# Editing a nanobody against an IS200-like transposase

The target was the transposase IS200 like protein from Planctomycetota.

Target sequence: MPRSARASAGGYCYHVMNRGNARAEVFHKPADFEAFLAIAAEAMVRVPMRVLAYCLLPNHFHLVLWPREDGDLSRWMHWLMTSHVRRYLRHYHSSGHVWQGRFKAFPIQEDEHLLRVIRYVERNALRAGLAERAEAWPWSSLRTFADGPALDPGPAPRGADWLAFVNAPMTDAELAAIRLSVKRDRPYGADAWTRDTARLLGLEYSLQPRGRPRRVRVEDAVGEDDTTQTT

Starting nanobody, numbered sequentially rather than by an antibody scheme: QVQLVESGGGMVQPGGSLRLSCAASGFSVFLYFMSWVRRAPGKGPEWVSTIEGFDGKTSYAESVEGRFTISRDNAKNTLYLQMNSLKPEDTALYYCAKRNGDENERLSDYWGQGTQVTVSS

Modelled complex:
Amino acid sequence: MPRSARASAGGYCYHVMNRGNARAEVFHKPADFEAFLAIAAEAMVRVPMRVLAYCLLPNHFHLVLWPREDGDLSRWMHWLMTSHVRRYLRHYHSSGHVWQGRFKAFPIQEDEHLLRVIRYVERNALRAGLAERAEAWPWSSLRTFADGPALDPGPAPRGADWLAFVNAPMTDAELAAIRLSVKRDRPYGADAWTRDTARLLGLEYSLQPRGRPRRVRVEDAVGEDDTTQTT
Amino acid sequence: QVQLVESGGGMVQPGGSLRLSCAASGFSVFLYFMSWVRRAPGKGPEWVSTIEGFDGKTSYAESVEGRFTISRDNAKNTLYLQMNSLKPEDTALYYCAKRNGDENERLSDYWGQGTQVTVSS
Repeated sequence: MPRSARASAGGYCYHVMNRGNARAEVFHKPADFEAFLAIAAEAMVRVPMRVLAYCLLPNHFHLVLWPREDGDLSRWMHWLMTSHVRRYLRHYHSSGHVWQGRFKAFPIQEDEHLLRVIRYVERNALRAGLAERAEAWPWSSLRTFADGPALDPGPAPRGADWLAFVNAPMTDAELAAIRLSVKRDRPYGADAWTRDTARLLGLEYSLQPRGRPRRVRVEDAVGEDDTTQTT
Repeated sequence: QVQLVESGGGMVQPGGSLRLSCAASGFSVFLYFMSWVRRAPGKGPEWVSTIEGFDGKTSYAESVEGRFTISRDNAKNTLYLQMNSLKPEDTALYYCAKRNGDENERLSDYWGQGTQVTVSS
């Protein structure tokens, strides 16, 4: 069996994240955030990518991405992360791991589920207490950054009161559902779509019932390092 | 590890000045809401001043406005409180506080040990 059960199929929207090694800050000053966004824009020149949303926080990032072709997600993310790490290590005269591991991703149903994930991403700084309003945080897709990635509107239109929706609190149930997908790489959508997409993309392990955890846990869910089994 | 160490307190006469420092480690002060809070003898904590993360907007309790100035030095990773025209009612233990939260929720703030300011003749 192939080692990676997670497909990087084109045509799906994905939530993507990574976290600093040992939960350390990765972005220490405005220039660090700006450099990451500029590198993301440069990555779009090398590999086609539609960026729907993002939010950069001091110790992690969230992206919502819409690759066109199979493999584009992996290639775009590889270029982005490699280029960022090279800049970081040179700039700070350091060595070793910047990020805890490979990025995590889950596919999203292209309806209200996508809007919920975009909202989740764009309100992250507000939820973390880094800003009093989501749009006050400079390094999210609610703000225009001239050297950053151009945003694609995506397959699901945002409503007229998008900012009000992003700033409204999410319920515990809404958060738990998205966090399950973050933790397990579980497709985020209606039950039937989730099961069908998991089968199509080789993500059935993300649907496993309650019980003994898989040997390989998703360890970068809030507070844990990621690990990937080999074979 | 988040650590906050206040210093610069002492004894001063009414009308005098002091500058408090809060040396921070484990995070970048520029990025977070940082506050000074004080506790007078036998009283609960009283908010004094806040500097907002990133844009640096400042706010002050009415009792100190015009006399106290909050600031930060991002290169030294240090928060300051310049206290002028000190009054006996400013006598208190002064704490530095960092706003805390994660992607899930706002959490309880981090606090330092405090530095004593005593204003008396």

All structures and effects on binding here were computed from a model's assessment of the interface, and none was measured.

## Round 1: G101L

G101, in the binder's CDR3, only grazed target A128. The G101L variant was predicted to bind worse, so the starting design remained the template. The model could not place the variant reliably; perhaps leucine needed room that this loop lacked.

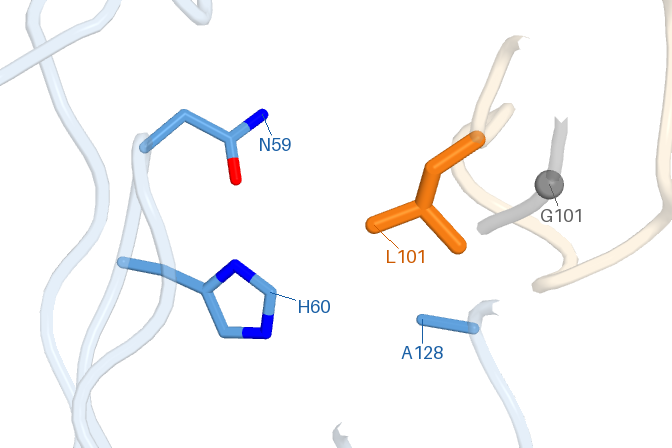
G101L near target N59, H60 and A128, with the old residue gray, the new one orange and target residues blue. Only one of the repeated predictions is pictured each time, with dashes for its possible hydrogen bonds; some don't hold up in repeat predictions, and the text doesn't count them.

## Round 2: F27V+L31F

In CDR1, binder F27 brushed target E25, while L31 rested against target H28, F33 and P58. According to the model, F27V+L31F decreased binding, and the pair was dropped. No dependable pose emerged. Phenylalanine may have crowded the leucine's site, but its effect could not be separated from that of F27V.

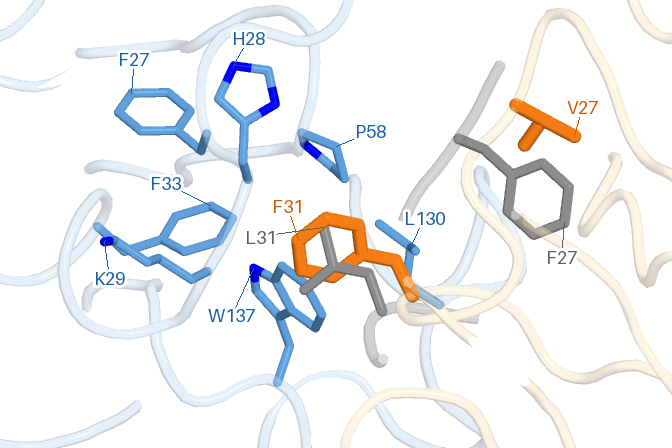
F27V+L31F, with target residues including H28, F33 and P58.

## Round 3: S28F+R99L

Binder S28 in CDR1 hydrogen-bonded to target E25, and R99 in CDR3 lay against target G129 and formed a salt bridge with E132. S28F+R99L was expected to leave the nanobody less able to bind and was not kept. Its placement was uncertain. Both edits removed polar groups that had acidic partners, so either could have been costly.

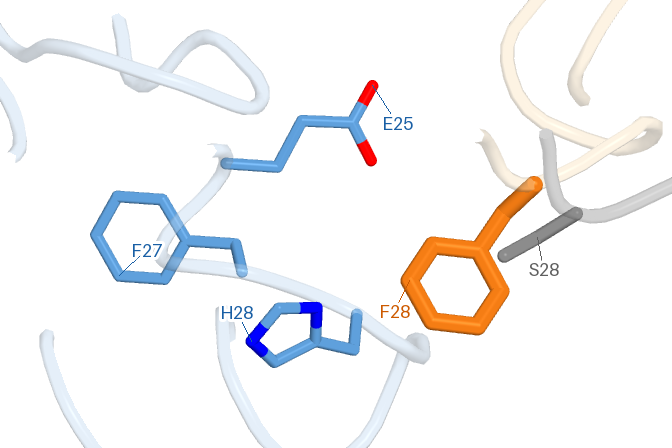
S28F beside target E25, F27 and H28.

## Round 4: L31Y+N104L

These edits replaced binder L31, nestled against target H28, F33 and P58, and CDR3's N104, hydrogen-bonded to target R179. The computed verdict was impaired binding, and the template stood. Without a trustworthy pose, crowding at position 31 and a lost hydrogen bond at 104 remained only possibilities.

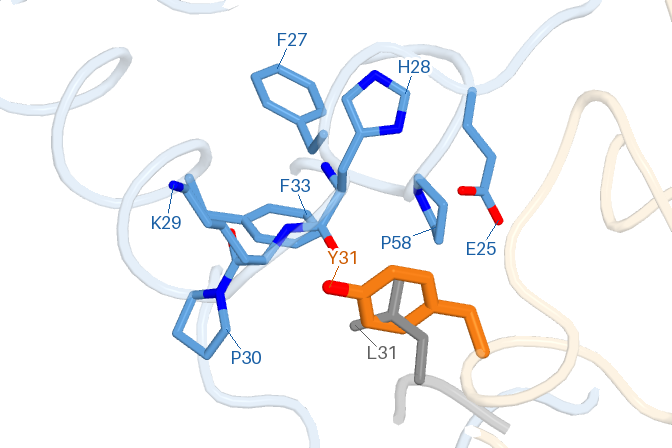
L31Y among target residues including H28, P30, F33 and P58.

## Round 5: F30M+L107I

Binder F30 in CDR1 leaned on target P30, whereas L107 in CDR3 had no consistent partner. The F30M+L107I variant was predicted to bind far better and became the template.

M30 lay along target K29 as well as P30, and I107 lightly touched target L126, R127 and G129. Binder S28 gained a hydrogen bond to the backbone of target H28, and the backbones of binder G101 and target A128 also bonded. Less favorably, binder E52 approached the similarly charged target E132. Flexible methionine, beta-branched isoleucine or both may have helped the loops settle against the target.

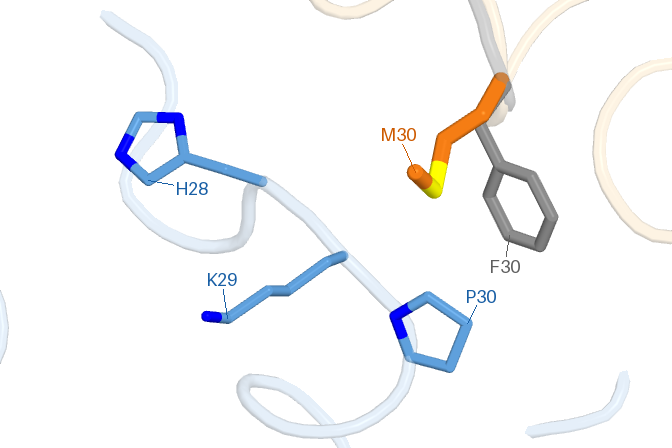
F30M beside target H28, K29 and P30.

## Round 6: N100W+E105F

In CDR3, N100 grazed target A128, while E105 formed salt bridges with target R123 and R127 and lay against L175. In the model, N100W+E105F greatly decreased binding, and neither edit was retained.

W100 still only grazed A128, F105 kept just the packing against R127, and binder E103 lost its packing against target R179. Lost salt bridges offered one explanation, and two bulky rings in one loop offered another.

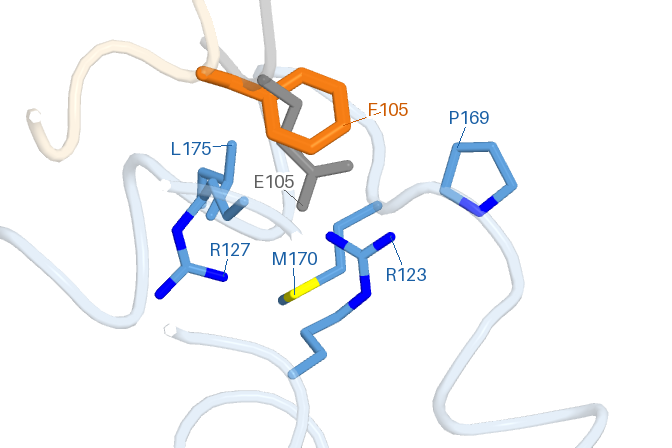
E105F with target R123, R127, P169, M170 and L175.

## Round 7: E105D

This edit kept the charge but shortened the binder side chain that reached target R123, R127 and L175. E105D was expected to leave the nanobody about as able to bind, so the template kept E105.

D105 had no stable contact, and binder E103 again lost its packing against target R179. Those interactions therefore seemed dispensable, making the added rings the likelier problem in round 6.

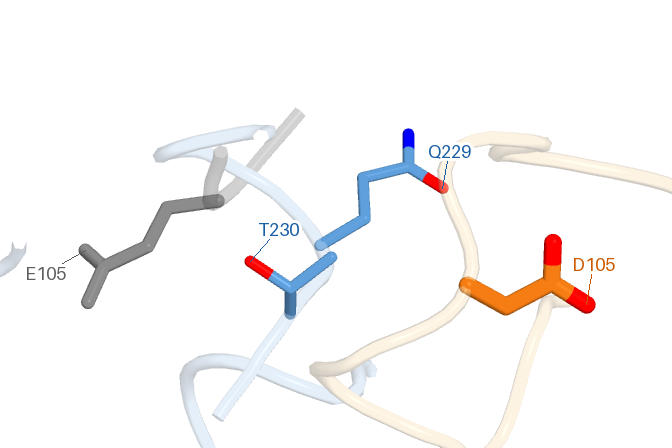
E105D near target Q229 and T230, with the old binder laid onto the new pose.

## Round 8: F27T+F33W

Binder F27 skimmed target E25, and binder F33, also in CDR1, covered target L130, A131 and E132. With F27T+F33W, the prediction was for weaker binding, and the pair was set aside.

T27 hydrogen-bonded to E25, but W33 packed only against E132, and binder E103 no longer packed against target R179. The larger indole may have fitted L130 and A131 poorly, although removing the ring at binder position 27 could also have mattered.

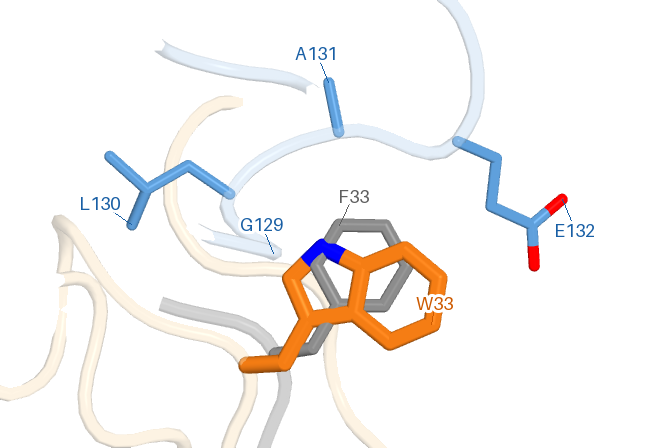
F33W with target G129, L130, A131 and E132.

## Round 9: L31V+E105I

Binder L31 sat against target H28, F33 and P58, and E105 against target R123, R127 and L175. The L31V+E105I variant was predicted to bind far worse and was discarded. It had no reliable pose. Since E105's contacts had seemed dispensable, valine may have been too short at position 31, though a hydrophobic residue at 105 could have carried its own cost.

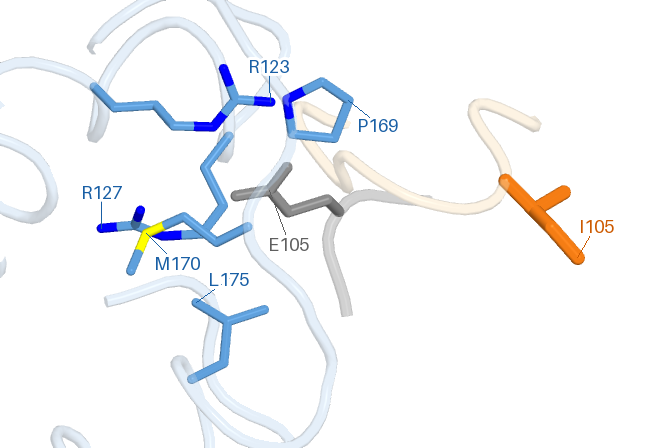
E105I laid onto the earlier design's pose, near target residues including R123, R127 and L175.

## Round 10: G53P+N104Y

G53 in CDR2 had no regular target contact, and binder N104 now only brushed target D172, L175 and R179. According to the model, G53P+N104Y increased binding, and both edits entered the template.

P53 lightly touched target L130, and Y104 packed against R179. Proline can stiffen a loop, and an aromatic ring suits arginine's flat, charged end, so either edit might have supplied the gain.

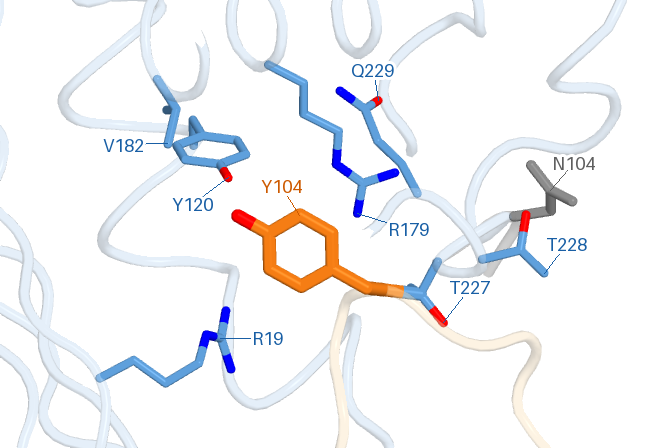
N104Y near target residues including Y120, R179 and V182, with the old binder laid onto the new pose.

## Round 11: F54V

F54 in CDR2 spread across target P30, W137, P138 and W139. F54V was expected to leave the nanobody better able to bind and was carried into the template.

V54 retained only P138 and W139, so the contacts alone did not explain the gain. A compact hydrophobic group may have sat against these rings with less strain.

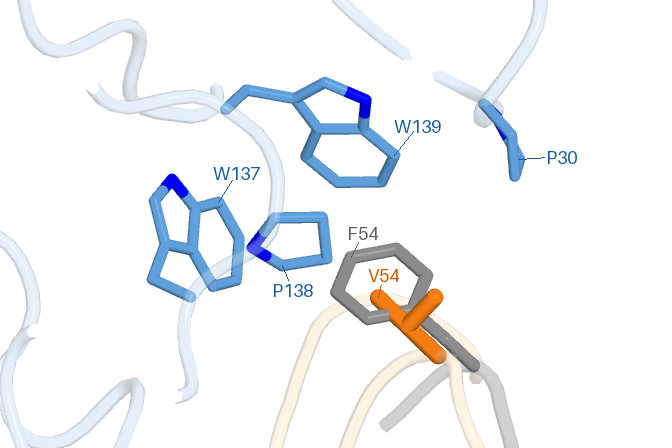
F54V beside target P30, W137, P138 and W139.

## Round 12: Y104H

In this template, binder Y104 rested on target R179 and V222. The computed verdict on Y104H was essentially unchanged binding, and tyrosine stayed.

H104 hydrogen-bonded to target D172, while binder E105 gained a salt bridge with target R127 and a hydrogen bond to the backbone of target M170. These polar contacts may have offset the lost packing.

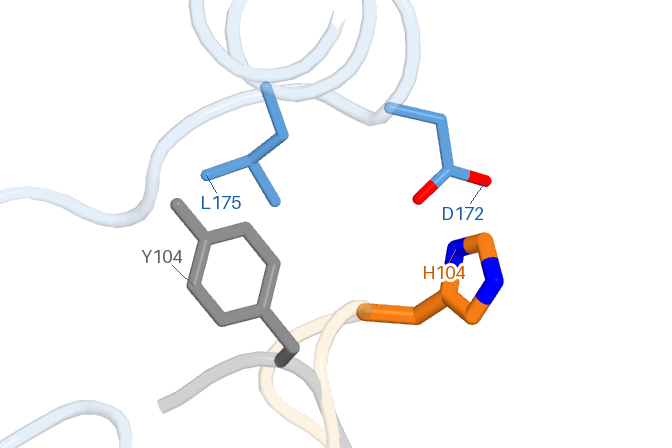
Y104H near target D172 and L175, with the old binder laid onto the new pose.

## Round 13: E103D+E105Y

E103 in CDR3 hydrogen-bonded to target H60, H62 and N124, packed against N124 and A128, and made a backbone hydrogen bond with R179. Binder E105 had no steady partner here. The E103D+E105Y variant was predicted to bind worse and was not adopted.

In a shifted pose, D103 kept the A128 and R179 contacts and paired with target R127, but lost the bonds to H60, H62 and N124. Y105 grazed target R23. Binder P53 settled against target L130 and binder D102 paired with target R19, while binder Y104 left R179. Aspartate was plausibly too short for the hydrogen-bond network, although E105Y may have contributed.

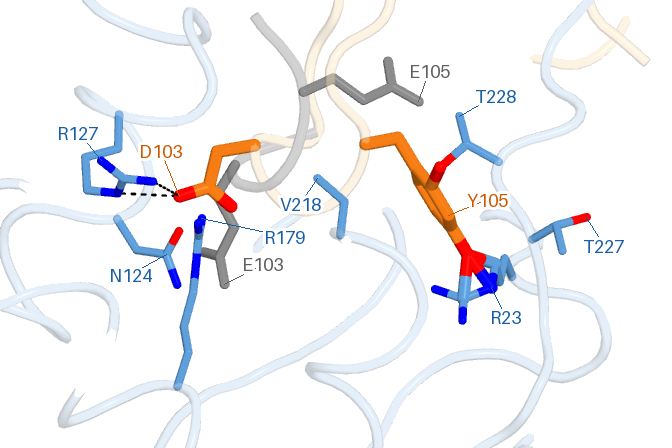
E103D+E105Y with target residues including R23, N124, R127 and R179.

## Round 14: D102V+Y104R

In CDR3, D102 just reached target A128, and Y104 lay on target R179 and V222. D102V+Y104R decreased modelled binding, leaving the template unchanged.

The binder moved: R104 formed a salt bridge with target D172, V102 brushed target R127, and E103 lost its backbone bond to R179. The new charge pair may have drawn the loop away, or losing D102's acid may have hurt near so many target arginines.

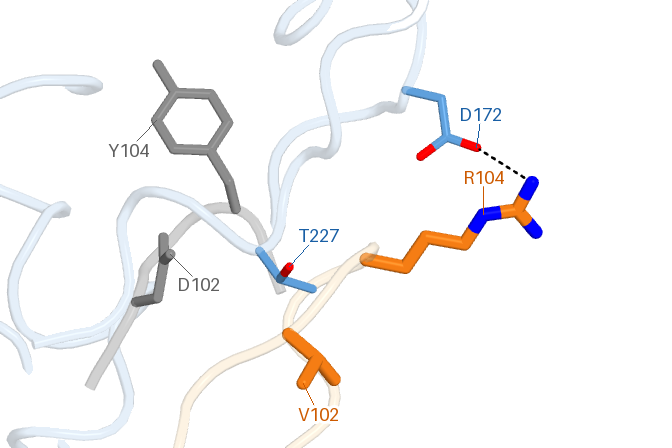
D102V+Y104R near target D172 and T227, with the old binder laid onto the new pose.

## Round 15: Y104D

A small acid replaced the binder ring that contacted target R179 and V222. Y104D was expected to leave the nanobody about as able to bind, and the template retained tyrosine. D104 formed a salt bridge with R179, suggesting that charge pairing could stand in for aromatic packing.

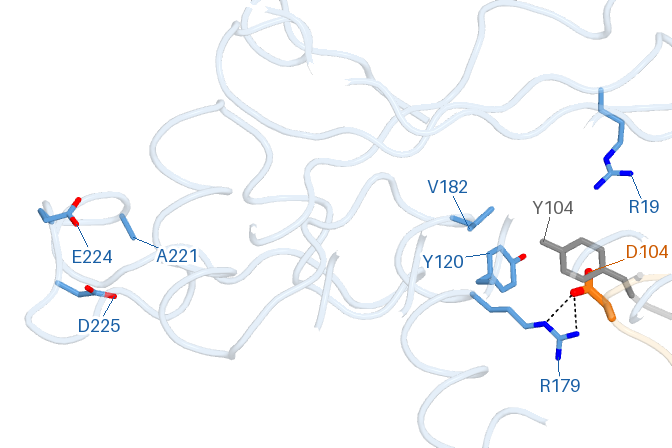
Y104D with target residues including R19, Y120, R179 and V182.

## Round 16: R99L+Y104D

Binder R99 now packed only against target G129, while Y104 contacted target R179 and V222. With R99L+Y104D, the computed verdict was severely impaired binding, and the pair was rejected.

The pose changed, leaving L99 without a stable contact and D104 paired with target R23. New contacts joined binder P53, D102 and E105 to target L130, N59 and R179, respectively. Because Y104D alone had been tolerated, R99L was the likely cause, at least in this combination. Arginine may have helped position CDR3, since its modest contact hardly explained so large a loss.

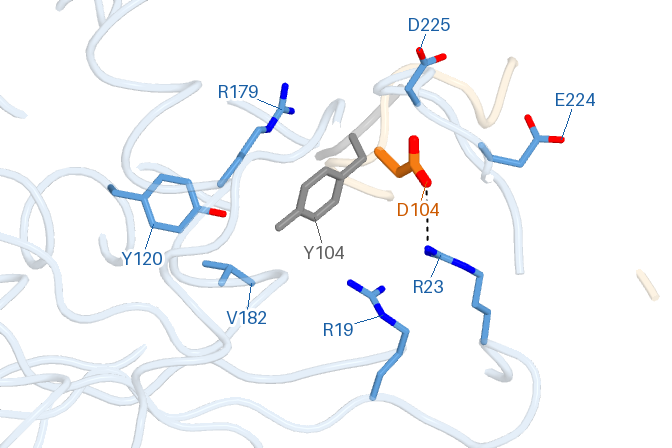
Y104D with target residues including R19, R23 and R179.

## The final design

The best design carried F30M+G53P+F54V+N104Y+L107I. It was predicted to bind far better than the start, with a confidently modelled interface.

Final sequence: QVQLVESGGGMVQPGGSLRLSCAASGFSVMLYFMSWVRRAPGKGPEWVSTIEPVDGKTSYAESVEGRFTISRDNAKNTLYLQMNSLKPEDTALYYCAKRNGDEYERISDYWGQGTQVTVSS

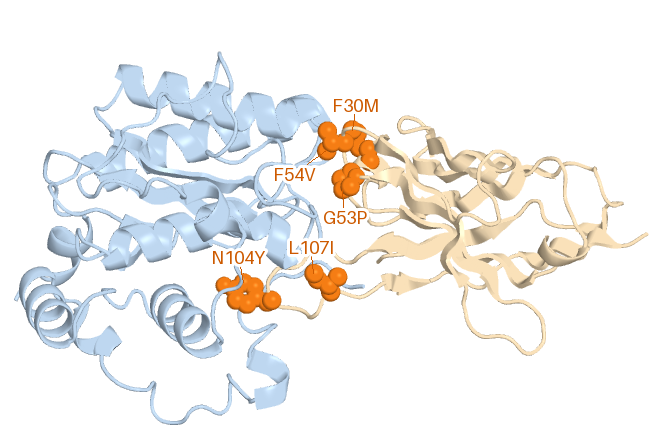
The final complex, with the target pale blue, the binder pale orange and side chains that differ from the start as orange spheres.

## What this target wanted from a binder

In CDR1, the predictions favored hydrogen-bond donors, S28 and Y32, facing target E25, surrounded by hydrophobic packing: M30 on target P30, L31 on target H28, F33 and P58, and binder Y32 and F33 around target L130. In CDR2, they preferred compact valine to phenylalanine at position 54, against target P138 and W139.

In CDR3, they favored arginine at 99 and a glutamate at 103 long enough to reach target H60, H62 and N124. Position 104 accepted tyrosine, histidine or aspartate, and 105 tolerated aspartate. Binder M30 with I107, and P53 with Y104, were supported as improvements only in pairs.

The predictions argued against leucine at binder positions 99 and 101. More tentatively, because the edits came paired, they disfavored resizing L31, enlarging binder F33, shortening E103, placing arginine at 104, or putting bulky hydrophobic side chains at 100 and 105.